# Shaping a minibinder against a DUF3168 protein

How can a small helical protein satisfy a surface that mixes charged and oily side chains? Charges need partners to compensate for the water they lose, while nonpolar groups need a close fit. The target, a DUF3168 domain-containing protein from unclassified Autographiviridae, poses both problems at one site.

Target sequence: MARDVSNFIRISIPVSVLRTEPVHEAVKTLTAAAGGGTSWSADGAWFDSEDNLHSESVRVFVWNFHTDDYGKVDAAARQLVERLFEAGEKAVLKERNYDLGIAERARTVPGYAARMLFAPTKH

Starting binder, 75 residues: NEESPITEEDVEEKIDMLAIVAPDASQEEKEQVARAFLGKISGVKDPAKRWAITLAFLKEVAKNPDQIMKLLGLQ

This is the structural model for those sequences.
Amino acid sequence: MARDVSNFIRISIPVSVLRTEPVHEAVKTLTAAAGGGTSWSADGAWFDSEDNLHSESVRVFVWNFHTDDYGKVDAAARQLVERLFEAGEKAVLKERNYDLGIAERARTVPGYAARMLFAPTKH
Amino acid sequence: NEESPITEEDVEEKIDMLAIVAPDASQEEKEQVARAFLGKISGVKDPAKRWAITLAFLKEVAKNPDQIMKLLGLQ
């Protein structure tokens, strides 16, 4: 009964951006591609260059999925990141874990990575 | 772009996958292999087919991880 879904992608989305139709639809598409997802509420806090405290309500999404589904999940995740940039996000933290199921090699290298993706610069 | 351009995100992801199956390969070798592989599959638009080809390639790399340049004729 258990299915190996140790691959995952995790993306944090500001609540205000999540409510926009393009981002909301991209989240639904990614959730469908992965066969489900979980999410929780969180807050980020940071100081800007003028020592003003900022905080931001986010929803953290994680999608666990089987290796066979990687292609469609990856495509949907890239679309979500594009929609986030189009909605005005300057940077997106994308965390991922790969479990490729390749038995010819003992696993000694972590499959986890966290990447900060930056919106394209016009000029 | 009629042909999907190779993005740096694509390259970094393939480098990360190559690091799993060929952990002793140099960063330069992994980047060269990643770019060459992405170029060879640039015409495959279907994500499921692209992934199937990618997984098959990574399995071949895992069999001979010391010779990853040869798999794509780069050496």

The target offers basic residues on a helix (R78) and on strands (K94, R96, R115), along with acidic D74, aromatic Y70 and loop residues such as Y98, L100 and I102. The binder faces them mainly with helices 1 and 3. All structures here are model-generated, and all outcomes are predicted from those interfaces rather than measured. Each step alters the running best and is compared with it.

## Step 1: M17Y

M17Y is predicted to be damaging. The methionine on helix 1 rests against target Y70 and Y98, and with tyrosine the model finds no reliable placement for the binder. A rigid ring may fit this space less readily than a flexible chain.

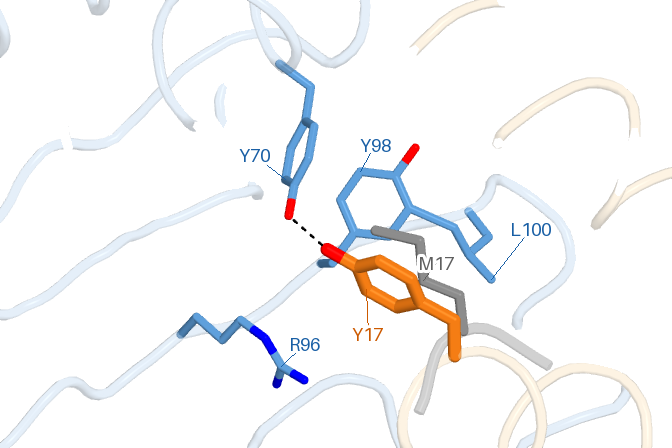
M17Y, with the old side chain in gray, the new one in orange, and target Y70, R96, Y98 and L100 in blue. Throughout, dashed lines are the polar contacts of just the one model drawn; the discussion ignores those that don't recur across predictions.

## Step 2: E3L

E3L is predicted to be tolerated, with no clear gain. Neither side chain at this loop position keeps in contact with the target, which probably explains why losing the charge matters little. The starting design remains the running best.

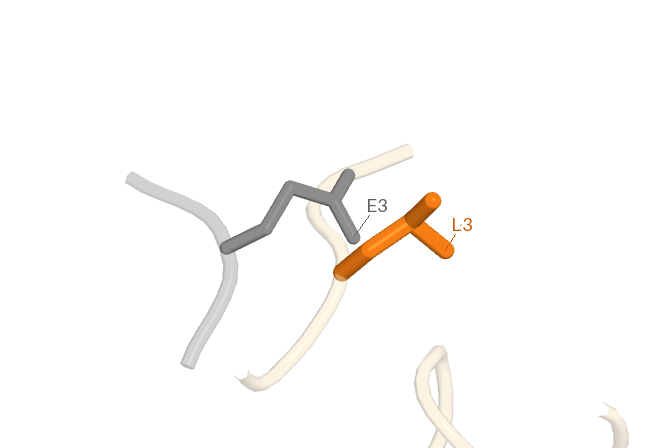
E3L, with no target residue near enough to draw.

## Step 3: E13W

With E13W, the design is less likely to bind, by the model. The helix 1 glutamate hydrogen-bonds to target Y70 and forms salt bridges with R78 and K94, despite lying near acidic D74. The variant cannot be placed with confidence, plausibly because tryptophan removes the charge and adds bulk.

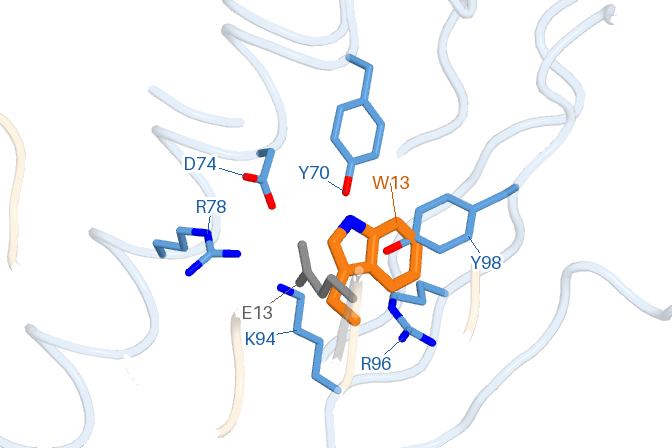
E13W laid onto the earlier pose, near target Y70, D74, R78 and K94.

## Step 4: W51M

The model predicts W51M to be damaging. This helix 3 tryptophan lies across target T67, Y70, G71 and L100 and hydrogen-bonds to the T67 backbone. Methionine has neither the broad ring nor its NH donor, which may be why the binding arrangement becomes uncertain.

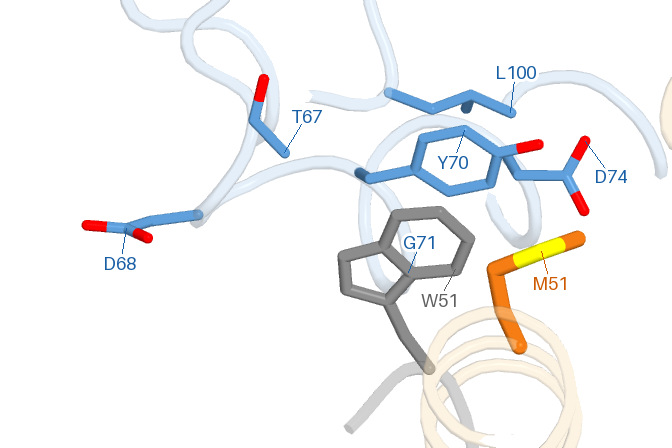
W51M among target T67, Y70, G71 and L100.

## Step 5: D16P

D16P makes binding less likely, by the model. The aspartate pairs with target R96 and R115, while the proline variant yields no dependable complex. Proline lacks both the charge and a backbone NH, so it may distort helix 1 as well as sacrifice salt bridges.

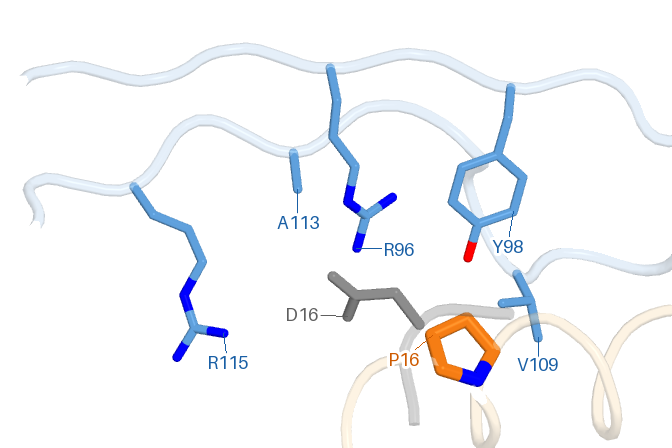
D16P beside target R96, Y98 and R115.

## Step 6: E9P/L55M/A62S

Together, E9P/L55M/A62S are predicted to be damaging. On helix 1, E9 pairs with target R78 and K94 and touches L117. On helix 3, L55 meets target I102, and A62 makes a backbone hydrogen bond with target R105. The variant has no trustworthy placement, and the blame cannot be divided among its changes.

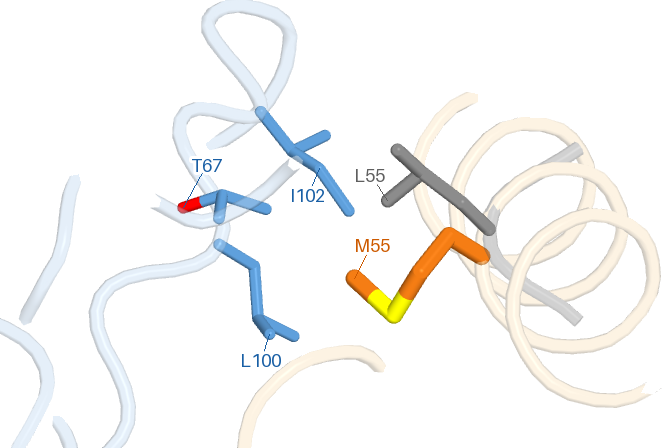
L55M laid onto the earlier pose, near target T67, L100 and I102.

## Step 7: E13D

E13D is predicted to be advantageous and becomes the running best. Aspartate keeps the negative charge on a chain one carbon shorter. It still pairs with target R78 and remains near D74, but trades the K94 salt bridge for one with R96, and the Y70 hydrogen bond for one with Y98. The shorter reach seems to suit these target partners better: even a conservative change can reorganize a polar network.

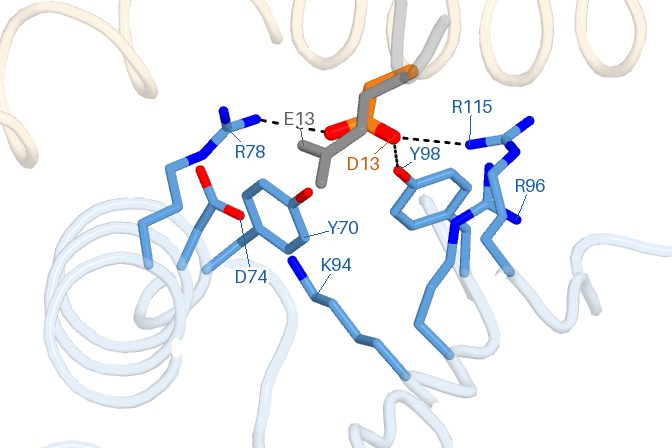
E13D among target Y70, D74, R78, K94, R96 and Y98.

## Step 8: D13L

D13L leaves the design far less likely to bind, by the model. Leucine branches like aspartate but cannot reproduce its bonds to target R78, R96 and Y98, and no convincing complex emerges. Similar shape apparently cannot replace polar chemistry here.

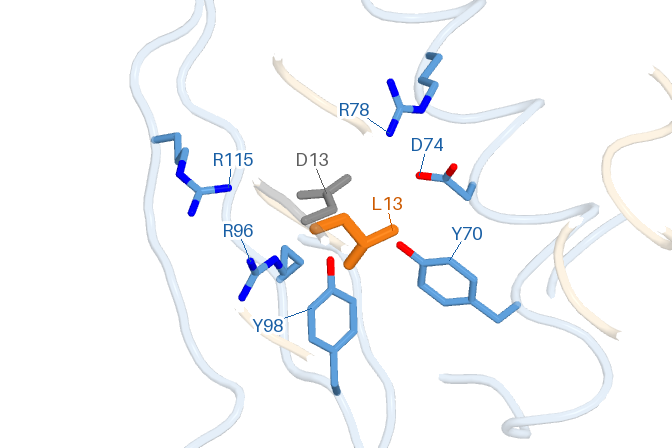
D13L laid onto the earlier pose, near target R78, R96 and Y98.

## Step 9: W51I

W51I is predicted to be severely damaging. Without the ring that covers target T67, Y70, G71 and L100, the binder's position is unresolved. Isoleucine and methionine are both hydrophobic, so tryptophan probably contributes something more: its flat area, its hydrogen bond, or both.

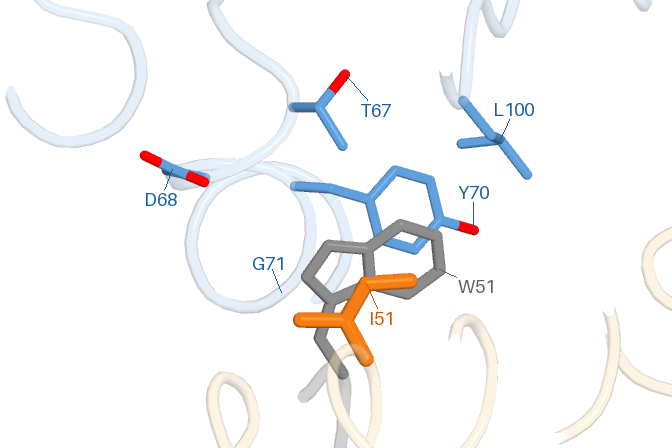
W51I beside target T67, Y70, G71 and L100.

## Step 10: P47G

By the model, binding is much less likely with P47G. The proline on helix 3 nestles against target G71 and A75, whereas the glycine variant has no reliable fit. Removing the ring takes away packing surface and may also loosen the backbone.

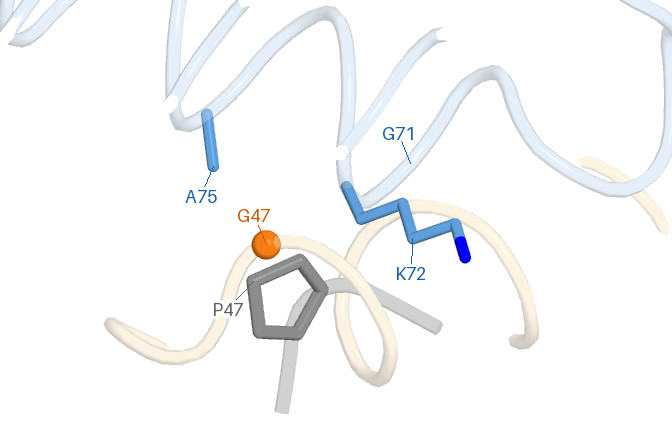
P47G opposite target G71, K72 and A75.

## Step 11: E9K/V21E/P47Q

The combination E9K/V21E/P47Q is predicted to be very damaging. E9K reverses a charge paired with target R78 and K94. V21E puts an acid where helix 1 grazes target L100, I102 and R105, and P47Q replaces the ring against target G71 and A75. The model cannot place the variant securely. Repulsion is a plausible cause, but it is not isolated.

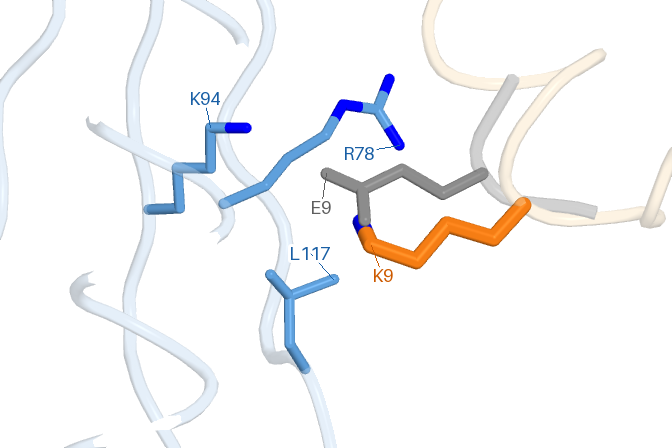
E9K laid onto the earlier pose, near target R78, K94 and L117.

## Step 12: I20T

With I20T, the design is far more likely to bind, by the model, and the change is carried forward. Isoleucine on helix 1 leans on target Y98 and L100. Threonine keeps that packing and adds a hydrogen bond to Y98.

Nearby, binder D16 and M17 gain backbone hydrogen bonds with target Y98, and D16 shifts its packing from R96 to that tyrosine. Binder D13 gives up its bond to Y98, and P47 loses touch with target G71. Threonine is branched like isoleucine but smaller and able to hydrogen-bond, which may let the tyrosine settle more snugly against the helix.

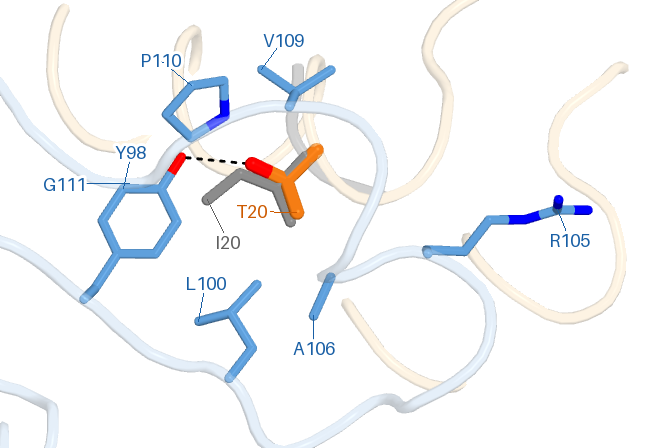
I20T among target Y98, L100, R105 and V109.

## Step 13: S4I/L71I/L72A

The combination S4I/L71I/L72A is predicted to be advantageous and joins the running best. Binder position 4 lies in a loop, and positions 71 and 72 lie in helix 4. None holds a consistent contact with the target before or after, so the contacts do not explain the gain, and no single change can be credited.

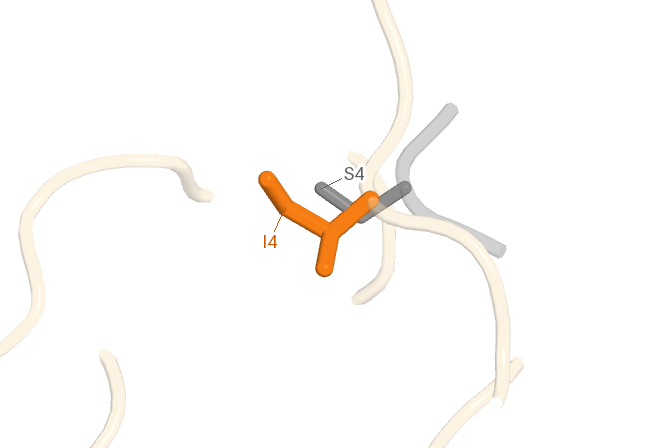
S4I, with no target residue near enough to draw.

## Step 14: D13A

The model predicts D13A to be strongly damaging. In the running best, D13 forms salt bridges with target R78, R96 and R115, while alanine only touches Y98. Binder D16, M17 and T20 also lose their hydrogen bonds to that tyrosine, suggesting that the aspartate helps align its neighbours.

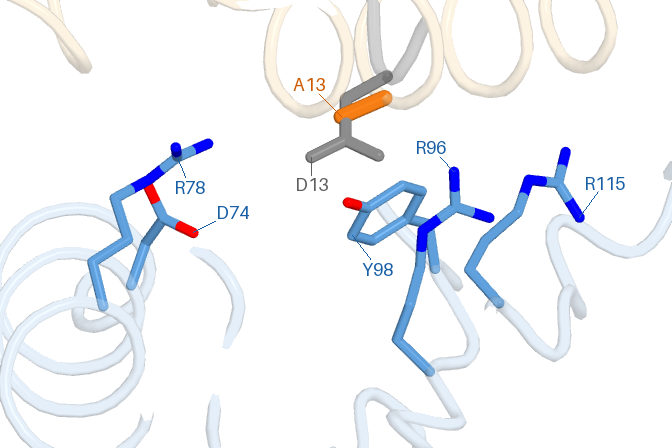
D13A among target R78, R96, Y98 and R115.

## Step 15: V21A

V21A leaves the design about as likely to bind, by the model, and is not kept. Valine's backbone hydrogen bond with target R105 gives way to glancing contact with I102 and R105. Neither that bond nor the larger side chain appears essential.

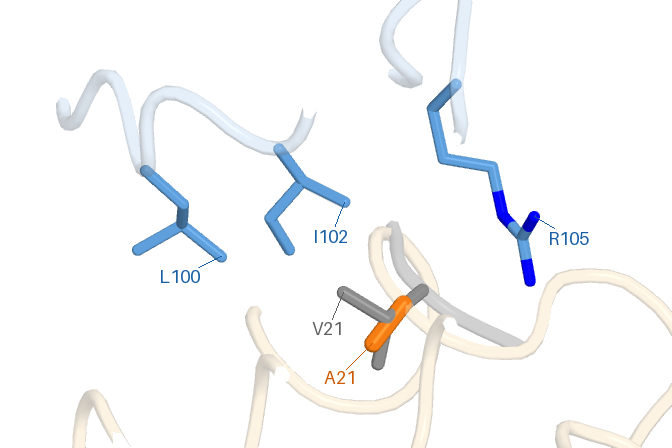
V21A near target L100, I102 and R105.

## Step 16: E9D/T20S/A62F

E9D/T20S/A62F is predicted to be highly damaging. Binder D9 keeps the glutamate's partners and adds target R115, which loses its salt bridge to binder E12. S20 touches target V109 instead of bonding to Y98, and binder D16 also loses its hold on that tyrosine. F62 meets target A103, where alanine merely brushed I102 and R105. Disruption around target Y98 may explain the loss, though the changes cannot be judged separately.

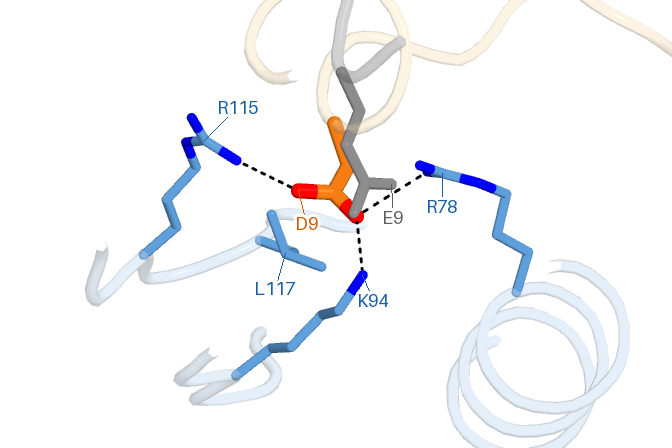
E9D beside target R78, K94, R115 and L117.

## Step 17: D13M/V21I/P23W

D13M/V21I/P23W makes binding far less likely, by the model. Methionine removes the acid paired with target R78, R96 and R115. Isoleucine enlarges a residue that bonds to target R105, and tryptophan adds bulk where a binder loop skims R105 and T108. No dependable complex results. Earlier steps make the lost aspartate a reasonable suspect, without clearing the other changes.

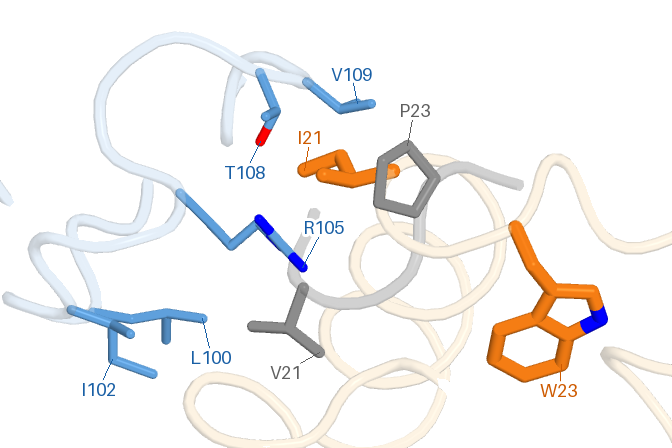
V21I and P23W laid onto the earlier pose, near target I102, R105 and T108.

## The resulting design

The overall best carries S4I/E13D/I20T/L71I/L72A. By the model, it is far more likely to bind than the starting design, and its interface is predicted with confidence.

Final sequence: NEEIPITEEDVEDKIDMLATVAPDASQEEKEQVARAFLGKISGVKDPAKRWAITLAFLKEVAKNPDQIMKIAGLQ

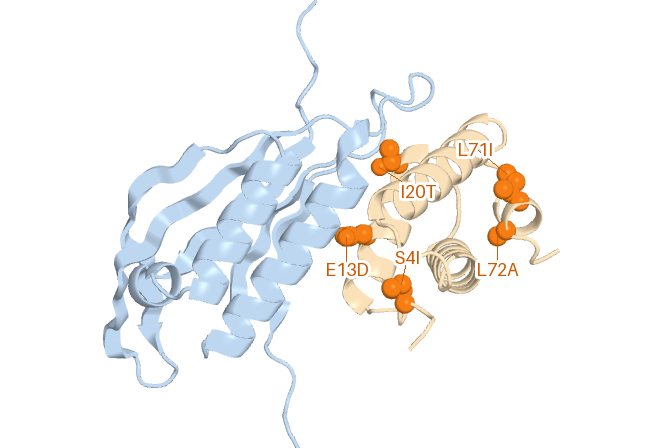
The final complex, with the target in pale blue, the binder in pale orange, and side chains that differ from the start as orange spheres.

## What this target wants from a binder

The predictions favor an acidic face on binder helix 1, where E9, D10, E12, D13 and D16 meet the target's R78, K94, R96 and R115. The evidence is clearest at position 13, where aspartate outperforms glutamate and every uncharged replacement tried is predicted to be damaging.

Around target Y98, they favor packing combined with hydrogen bonding, supplied by a flexible methionine at binder position 17 and a small, polar threonine at 20. On helix 3, they favor proline at 47 and a broad tryptophan ring at 51, both against the target's helix. Binder positions 3 and 21 appear more forgiving.

The predictions argue against removing the acid at binder position 13, or placing proline at 16, tyrosine at 17, glycine at 47 or a smaller hydrophobic residue at 51. Replacing binder E9 also deserves caution, although it is tested only alongside other changes.